Single-residue changes in a minibinder designed against Mediator subunit 22

The starting design was a 63-residue minibinder with two helices, both laid against a helical surface of Mediator of RNA polymerase II transcription subunit 22 from Rhabditida. All structures and outcomes described here were computed, and none was measured in an experiment.

Target sequence: MSGVAGGASKKSSSRTMATKKLIIDEFKRRLRDNIKSLNDNFFHIIQAAKVNPDDNAYKNQTGKMTEFYTTKNEMAVRAQLMVRASDELLKLTADLKEFLILHDFHFLTHNIKQAEAQCEETLRQQSHQHNCLDSEVSNILFDLEREIAENFYLRHT

Starting binder sequence: MSAIEEIIELLEDAIRSLVDVIRFINELADDIDEEDRPELKRRIRRNFRRAIRDLDEAKRRLD

Predicted structure:
Amino acid sequence: MSGVAGGASKKSSSRTMATKKLIIDEFKRRLRDNIKSLNDNFFHIIQAAKVNPDDNAYKNQTGKMTEFYTTKNEMAVRAQLMVRASDELLKLTADLKEFLILHDFHFLTHNIKQAEAQCEETLRQQSHQHNCLDSEVSNILFDLEREIAENFYLRHT
Amino acid sequence: MSAIEEIIELLEDAIRSLVDVIRFINELADDIDEEDRPELKRRIRRNFRRAIRDLDEAKRRLD
Repeated sequence: MSGVAGGASKKSSSRTMATKKLIIDEFKRRLRDNIKSLNDNFFHIIQAAKVNPDDNAYKNQTGKMTEFYTTKNEMAVRAQLMVRASDELLKLTADLKEFLILHDFHFLTHNIKQAEAQCEETLRQQSHQHNCLDSEVSNILFDLEREIAENFYLRHT
Repeated sequence: MSAIEEIIELLEDAIRSLVDVIRFINELADDIDEEDRPELKRRIRRNFRRAIRDLDEAKRRLD
């Protein structure tokens, strides 16, 4: 019983660590591949942008007109590939948020217990401050009653 | 803040910069005065460098 339970617990813990490593390695691969895609497509867009058709040359030369449309089409295709890479990064971000929630579930439970303890401490401090104010008001009222009594005595004597 | 939360922020910042890059590339390709092309190209390069810097930092923190 104990040996089997201990072995199963150790194997389960080792398997969980290996699964987390595979997930992290996949995040690294996805990020690397998207960085490469962004750099490659951006480079091609910048090279295509160096070919700036002159409006006069555009009117006068069919060959330059074909090159203009080919360049514009390449820029559009490359920009669309950058949109896809950015969309993949957005999916990666969502997957990291999901990984964070699943990984930190015990941390979340601990934070809830700490927040409850802080609320109880705040309530105790507010109660103490209220009691201190009640004592101060009582002392002020007592002093005023004594002054009135002494002042009345002095007037009639 | 956890290391993963910092990585998420870097990715979100990079994506915001990339959205701007793509918007400016579309402007460059479509209809812009020749006078404005150098400034637009400079914005594109600046925002792309910012995005790549954030992505490289996120990659470094995954290590």

Along the binder's first helix, I4, E5, I8, L11, E12 and I15 faced the target between L89 and L100, and L18, V21, I22 and I25 continued onto target L38, F42, I45, M82 and V83. The second helix presented I44, F48, L55, K59 and L62, mainly to the target stretch from F27 to F42. Salt bridges joined binder E12 to target K97 and binder D63 to target K28. Each mutant carried one change and was compared with its parent, the best design up to that point.

L62D came out far behind the parent in the prediction. The leucine, at the end of the binder's second helix, had rested against target F27 and K28, and the mutant could not be placed on the target with confidence. Aspartate is short and charged, so it probably could not replace the nonpolar cover that leucine gave the phenylalanine ring, even with a lysine nearby.

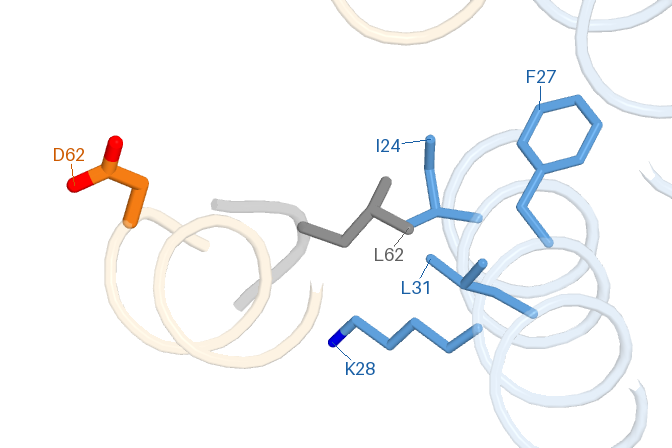
L62D laid onto the parent's pose beside target I24, F27, K28 and L31, with the old side chain gray, the new one orange and target residues blue, as in all close-ups. The close-ups each come from a single predicted structure, whose polar contacts are dashed; the text goes by what most predictions agree on, which may be fewer bonds.

D56Q was about level with the parent by the score. Both side chains, on the second helix, only grazed target I35. Removing the charge at this marginal position apparently mattered little, and the change was not kept.

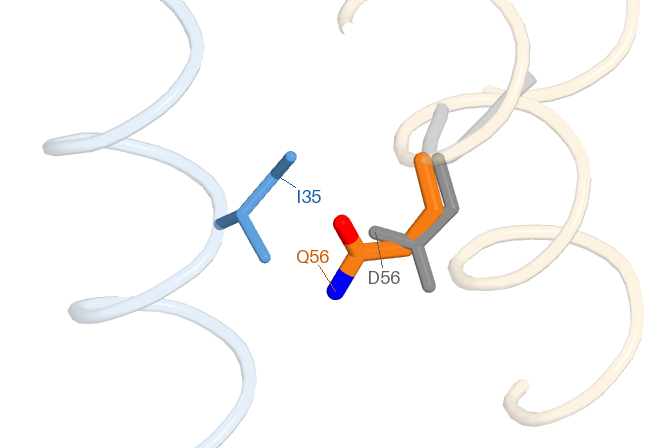
D56Q beside target I35.

By the score, E12W was greatly inferior. The first-helix glutamate had lain against target T93 and paired with K97, whereas tryptophan made neither contact and leaned on target L90. Binder A29 also gained a contact with target M75. The added nonpolar contacts seemed a poor exchange for the salt bridge, although the bulk of the ring may also have contributed.

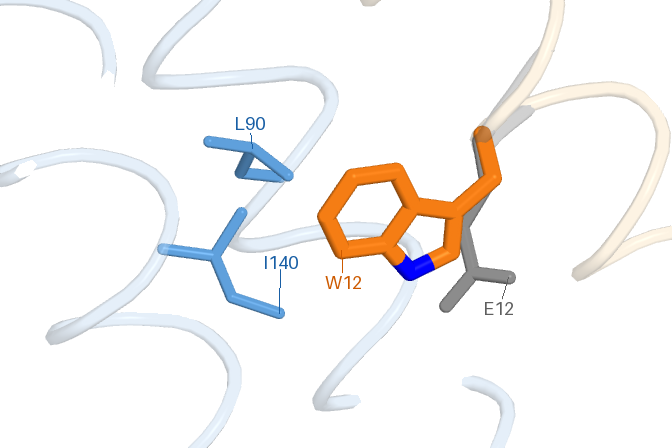
E12W with target L90 and I140, the parent binder laid onto the mutant's pose.

The I25L mutant fell far behind in the prediction. Isoleucine at this first-helix position had packed against target I45, and with leucine the model found no reliable placement. The two residues have the same size and similar hydrophobicity but branch at different carbons, which suggested that the site was sensitive to shape.

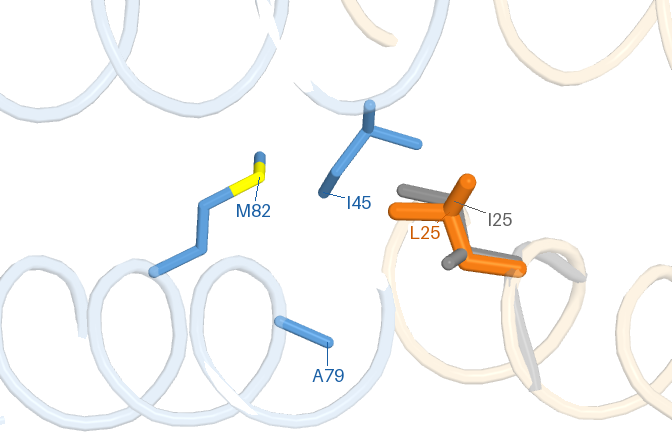
I25L laid onto the parent's pose, with target I45, A79 and M82.

I15A was inferior to the parent by the score. In the middle of the first helix, isoleucine had spanned target L89 and L90, while alanine retained only L90. A methyl group was presumably too short to cover both leucines, leaving the patch underfilled.

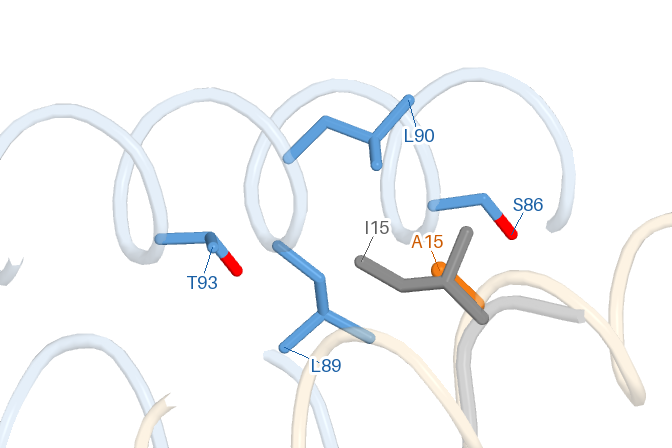
I15A with target S86, L89, L90 and T93.

For L11R, the prediction put the mutant behind by a wide margin. The first-helix leucine had sat against target L92 and T93, and the arginine mutant had no dependable pose. A long, positively charged side chain was probably hard to accommodate in this largely nonpolar part of the interface.

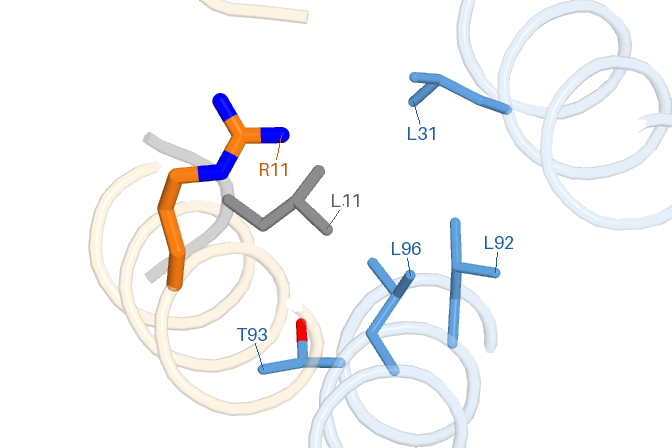
L11R laid onto the parent's pose, with target L31, L92, T93 and L96.

L62R proved far inferior by the score. As with aspartate, no confident placement emerged once the leucine against target F27 and K28 was gone. Since both charges fared badly, loss of the compact hydrophobic side chain was a likelier cause than the sign of the charge.

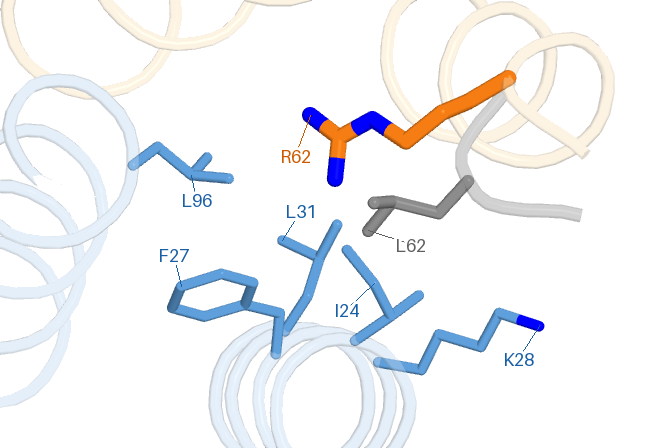
L62R laid onto the parent's pose, with target I24, F27, K28, L31 and L96.

I32S came out ahead in the prediction and became the new parent. The position lay in the loop between the binder's helices, where neither residue touched the target consistently. Nearby, binder A29 came to rest on target M75. A small polar residue may have suited the loop and let the end of the first helix settle, but the contacts did not establish this, as the same A29 contact had appeared with E12W.

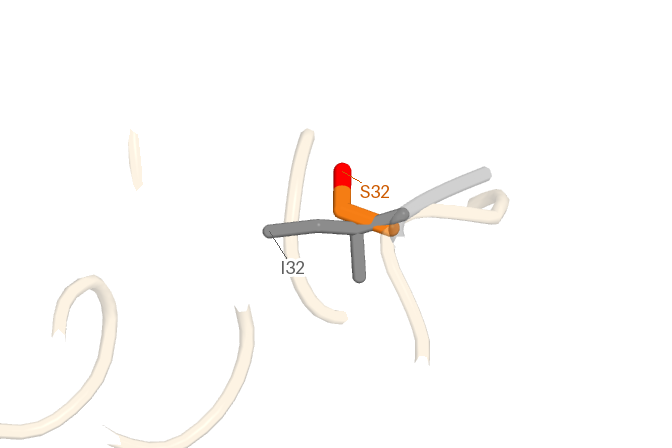
I32S, with no target residue close enough to be drawn.

With R45F, the score was essentially unchanged. The second-helix arginine had only brushed target F42 and I46, and phenylalanine packed against both. Although an aromatic ring suits such nonpolar partners, the closer contact brought no predicted advantage, and the parent was retained.

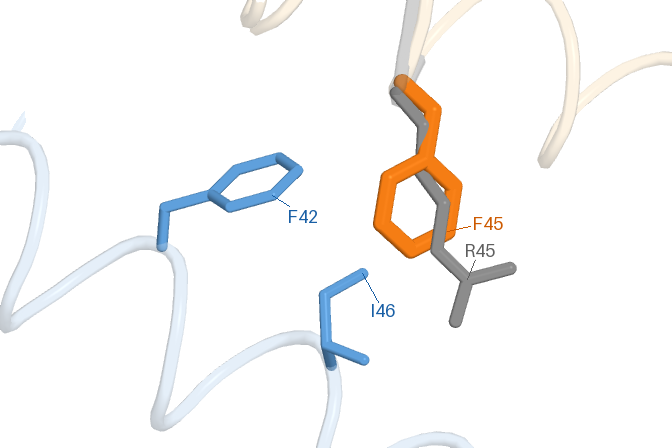
R45F with target F42 and I46.

I44Q finished far behind its parent in the prediction. The second-helix isoleucine had packed on target F42, whereas glutamine kept no steady contact with the target. Elsewhere, binder I25 and R45 gained contact with F42, binder L11 reached target L31, and binder A29 left target M75. A polar amide was probably ill suited to the space beside the aromatic ring, and the rearranged contacts did not appear to compensate.

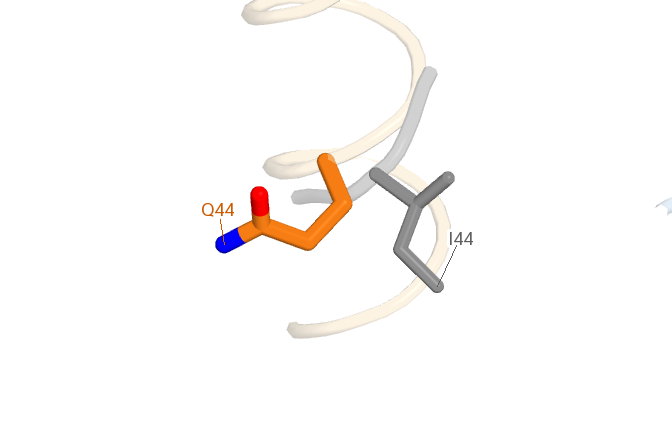
I44Q, the parent binder laid onto the mutant's pose, with no target residue close enough to be drawn.

A29I was superior by the score and was carried forward, together with I32S, as the new parent. At the end of the first helix, alanine had touched only target M75. Isoleucine packed against both M75 and A76, and a backbone hydrogen bond now linked the residue to target K72. The larger hydrophobic side chain probably filled spare room and steadied this end of the interface.

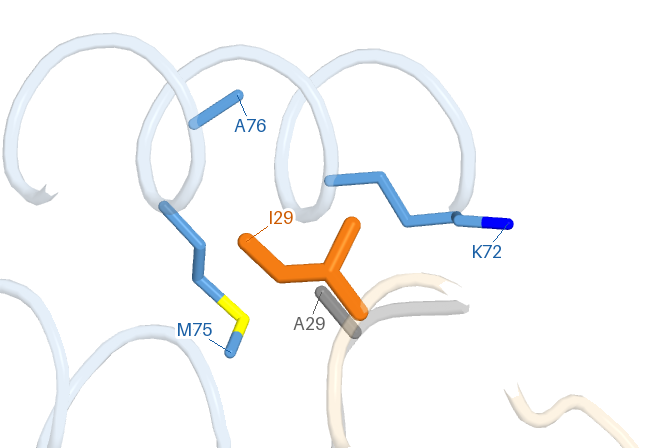
A29I with target K72, M75 and A76.

The prediction placed F48N far behind the new parent. From the second helix, the phenylalanine had reached target L38, N39, F42 and M82, bridging separate target helices, while asparagine kept only F42. Binder L55 also lost target L31, though binder K41 and K59 picked up target A49 and I35, respectively. The small polar side chain most likely left a gap in the hydrophobic center of the interface.

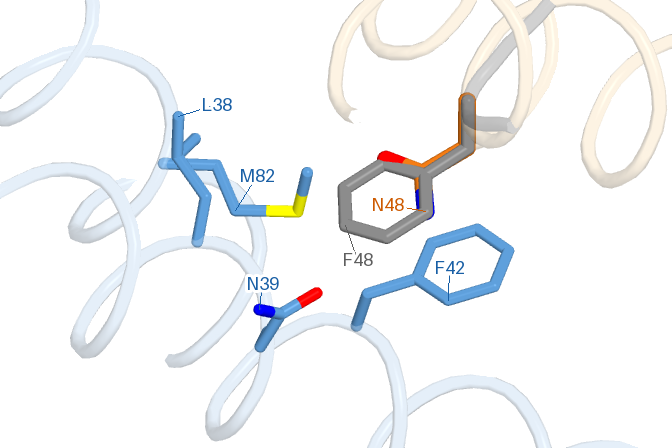
F48N with target L38, N39, F42 and M82.

I44A came out roughly even with the parent and was not adopted. Alanine preserved the isoleucine's contact with target F42, and binder I25 and R45 also closed on that ring. Those neighbors had done the same with glutamine, so the distinction seemed to lie in position 44 itself staying nonpolar and in contact. Bulk appeared dispensable, with the caveat that the two mutants had different parents.

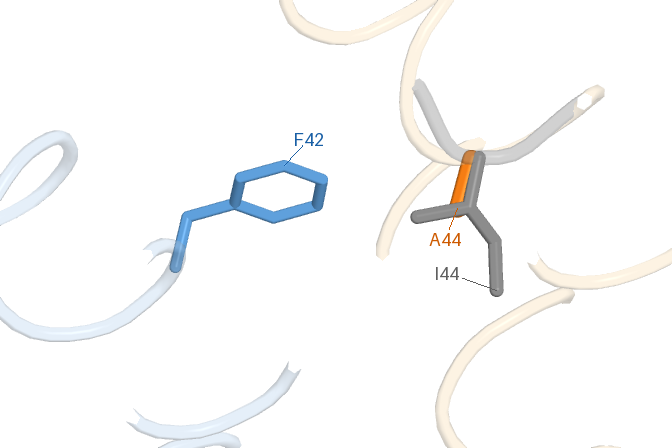
I44A beside target F42.

N26Y made no appreciable difference to the score. The first-helix asparagine had skimmed target A79, and tyrosine lay more fully against it. Meanwhile, binder K59 gained target I35, binder L55 lost target L31, and binder E34 came near the like-charged target D54. Any benefit from the ring may have been offset by these shifts, and the parent stood.

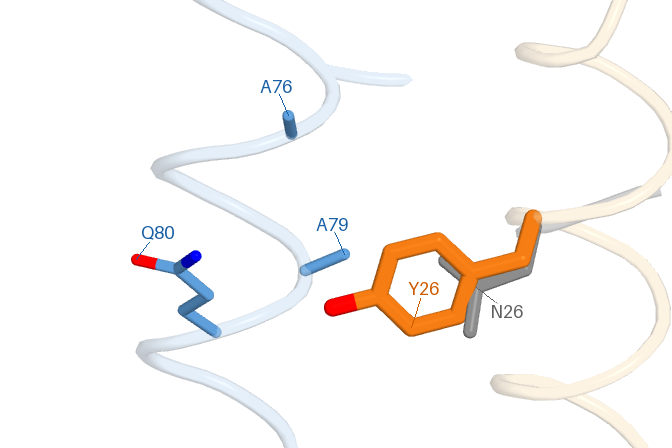
N26Y with target A76, A79 and Q80.

I8Y was inferior by a large margin in the score. The first-helix isoleucine had packed on target L96 and K97, and tyrosine kept K97 but exchanged L96 for T93. Farther away, binder V21 lost target F42, while binder K41 met target A49 and binder R37 hydrogen-bonded to the A49 backbone. The long aromatic side chain probably could not fit against L96 and shifted the binder's seating.

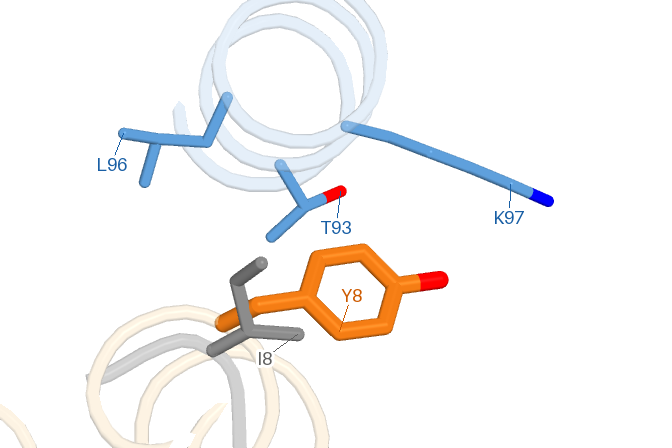
I8Y with target T93, L96 and K97.

D56E left the mutant on a par with the parent in the prediction. The longer glutamate packed against target I35, which aspartate had hardly reached, and binder R37 formed a hydrogen bond to the backbone of target A49. Together with D56Q, this suggested a position tolerant of different polar side chains. The change was not retained.

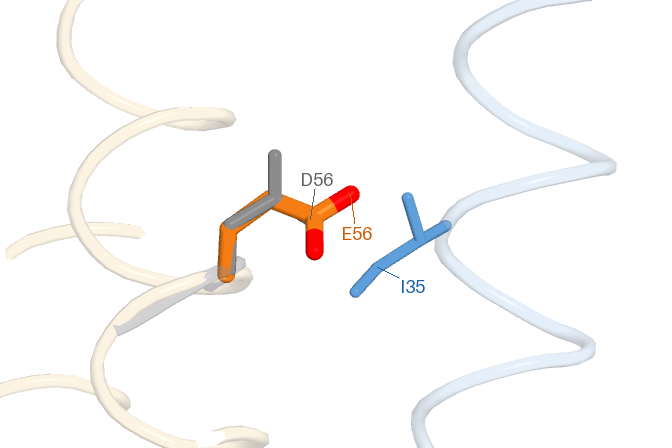
D56E beside target I35.

The score did not meaningfully separate D63G from the parent, which stayed in place. The binder's terminal aspartate had formed a salt bridge with target K28, and glycine kept only a glancing contact. Binder I29 also gained packing against target K72. An ion pair at a chain end is often mobile and exposed to water, which could explain why this one seemed expendable.

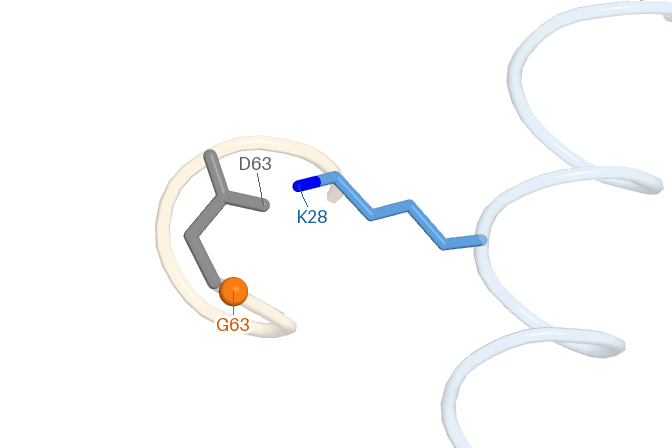
D63G beside target K28.

L11N came out neither ahead nor behind in the prediction and was not kept. In this parent the leucine packed on target L92, whereas asparagine only lightly touched target L31, L92, T93 and L96. Close hydrophobic packing was therefore apparently not essential here. The earlier result with arginine more likely reflected its length or charge than the loss of leucine, although the parent had changed in between.

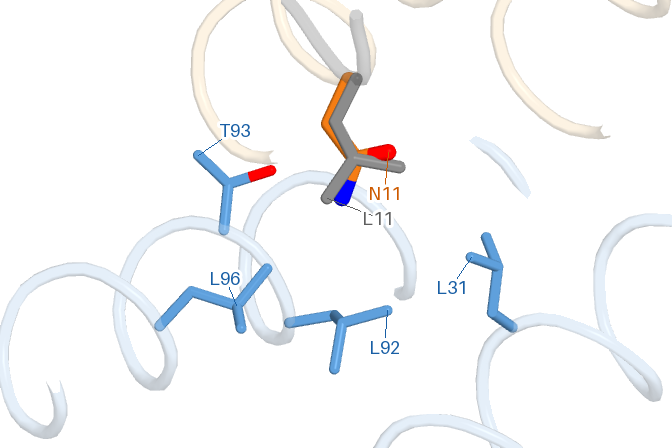
L11N with target L31, L92, T93 and L96.

I7F ended up far behind the parent in the prediction. The first-helix isoleucine had scarcely reached target L96, and phenylalanine packed on both L31 and L96. On the second helix, however, binder K59 lost target R32 and binder L62 lost target F27. The ring may have acted as a wedge, gaining local contact while displacing the end of the neighboring helix.

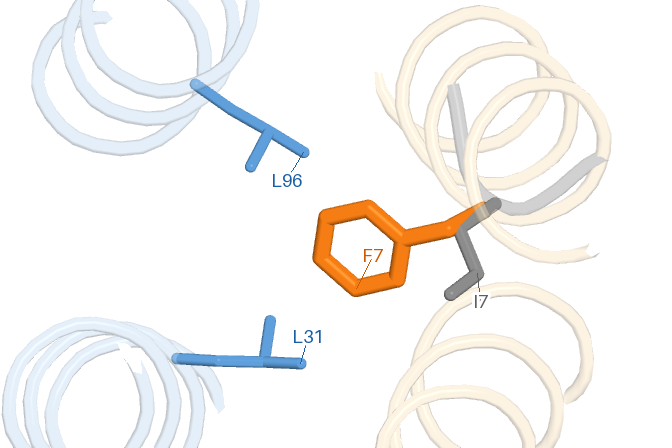
I7F with target L31 and L96, the parent binder laid onto the mutant's pose.

The best design overall carried I32S and A29I. It was far superior to the starting design by the score, and its interface was predicted with confidence. It kept the original hydrophobic face and both salt bridges, while binder L28 and I29 extended the interface over target M75, with I29 also reaching K72 and A76.

Final binder sequence: MSAIEEIIELLEDAIRSLVDVIRFINELIDDSDEEDRPELKRRIRRNFRRAIRDLDEAKRRLD

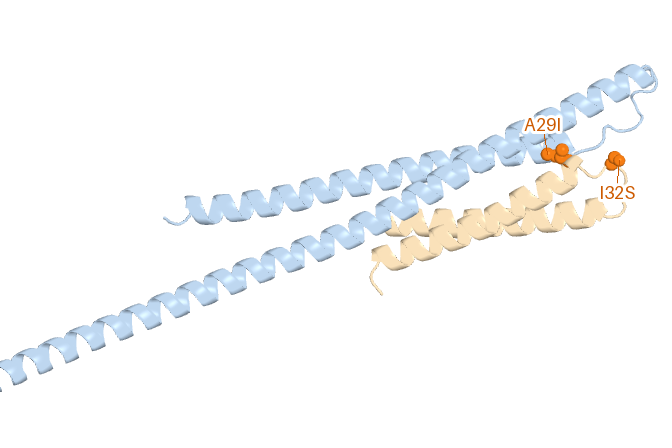
The whole final complex, with the target pale blue, the binder pale orange and the side chains that differ from the start as orange spheres.

For this target, the predictions favored a long hydrophobic face with closely fitted side chains. They supported a large nonpolar residue such as binder F48 against target L38, F42 and M82, and leucine at binder position 62 against target F27 and K28. Isoleucine was preferred at binder position 8 against target L96, at 15 against L89 and L90, at 25 against I45, and at 29 against M75 and A76. Glutamate at binder position 12, paired with target K97, was favored over tryptophan, as was serine over isoleucine at loop position 32. Binder position 44 appeared to need a nonpolar side chain against target F42, though a small one sufficed, and positions 26, 45, 56 and 63 tolerated the changes tried.

The predictions disfavored charge at binder position 62, arginine at 11 (where asparagine was tolerated), polar amides at 44 and 48, aromatic bulk at 7, 8 and 12, trimming 15 to alanine, and even leucine at 25. Extra contact was not enough by itself, and the computed gain from a larger side chain came where it extended the interface without loosening the packing already there.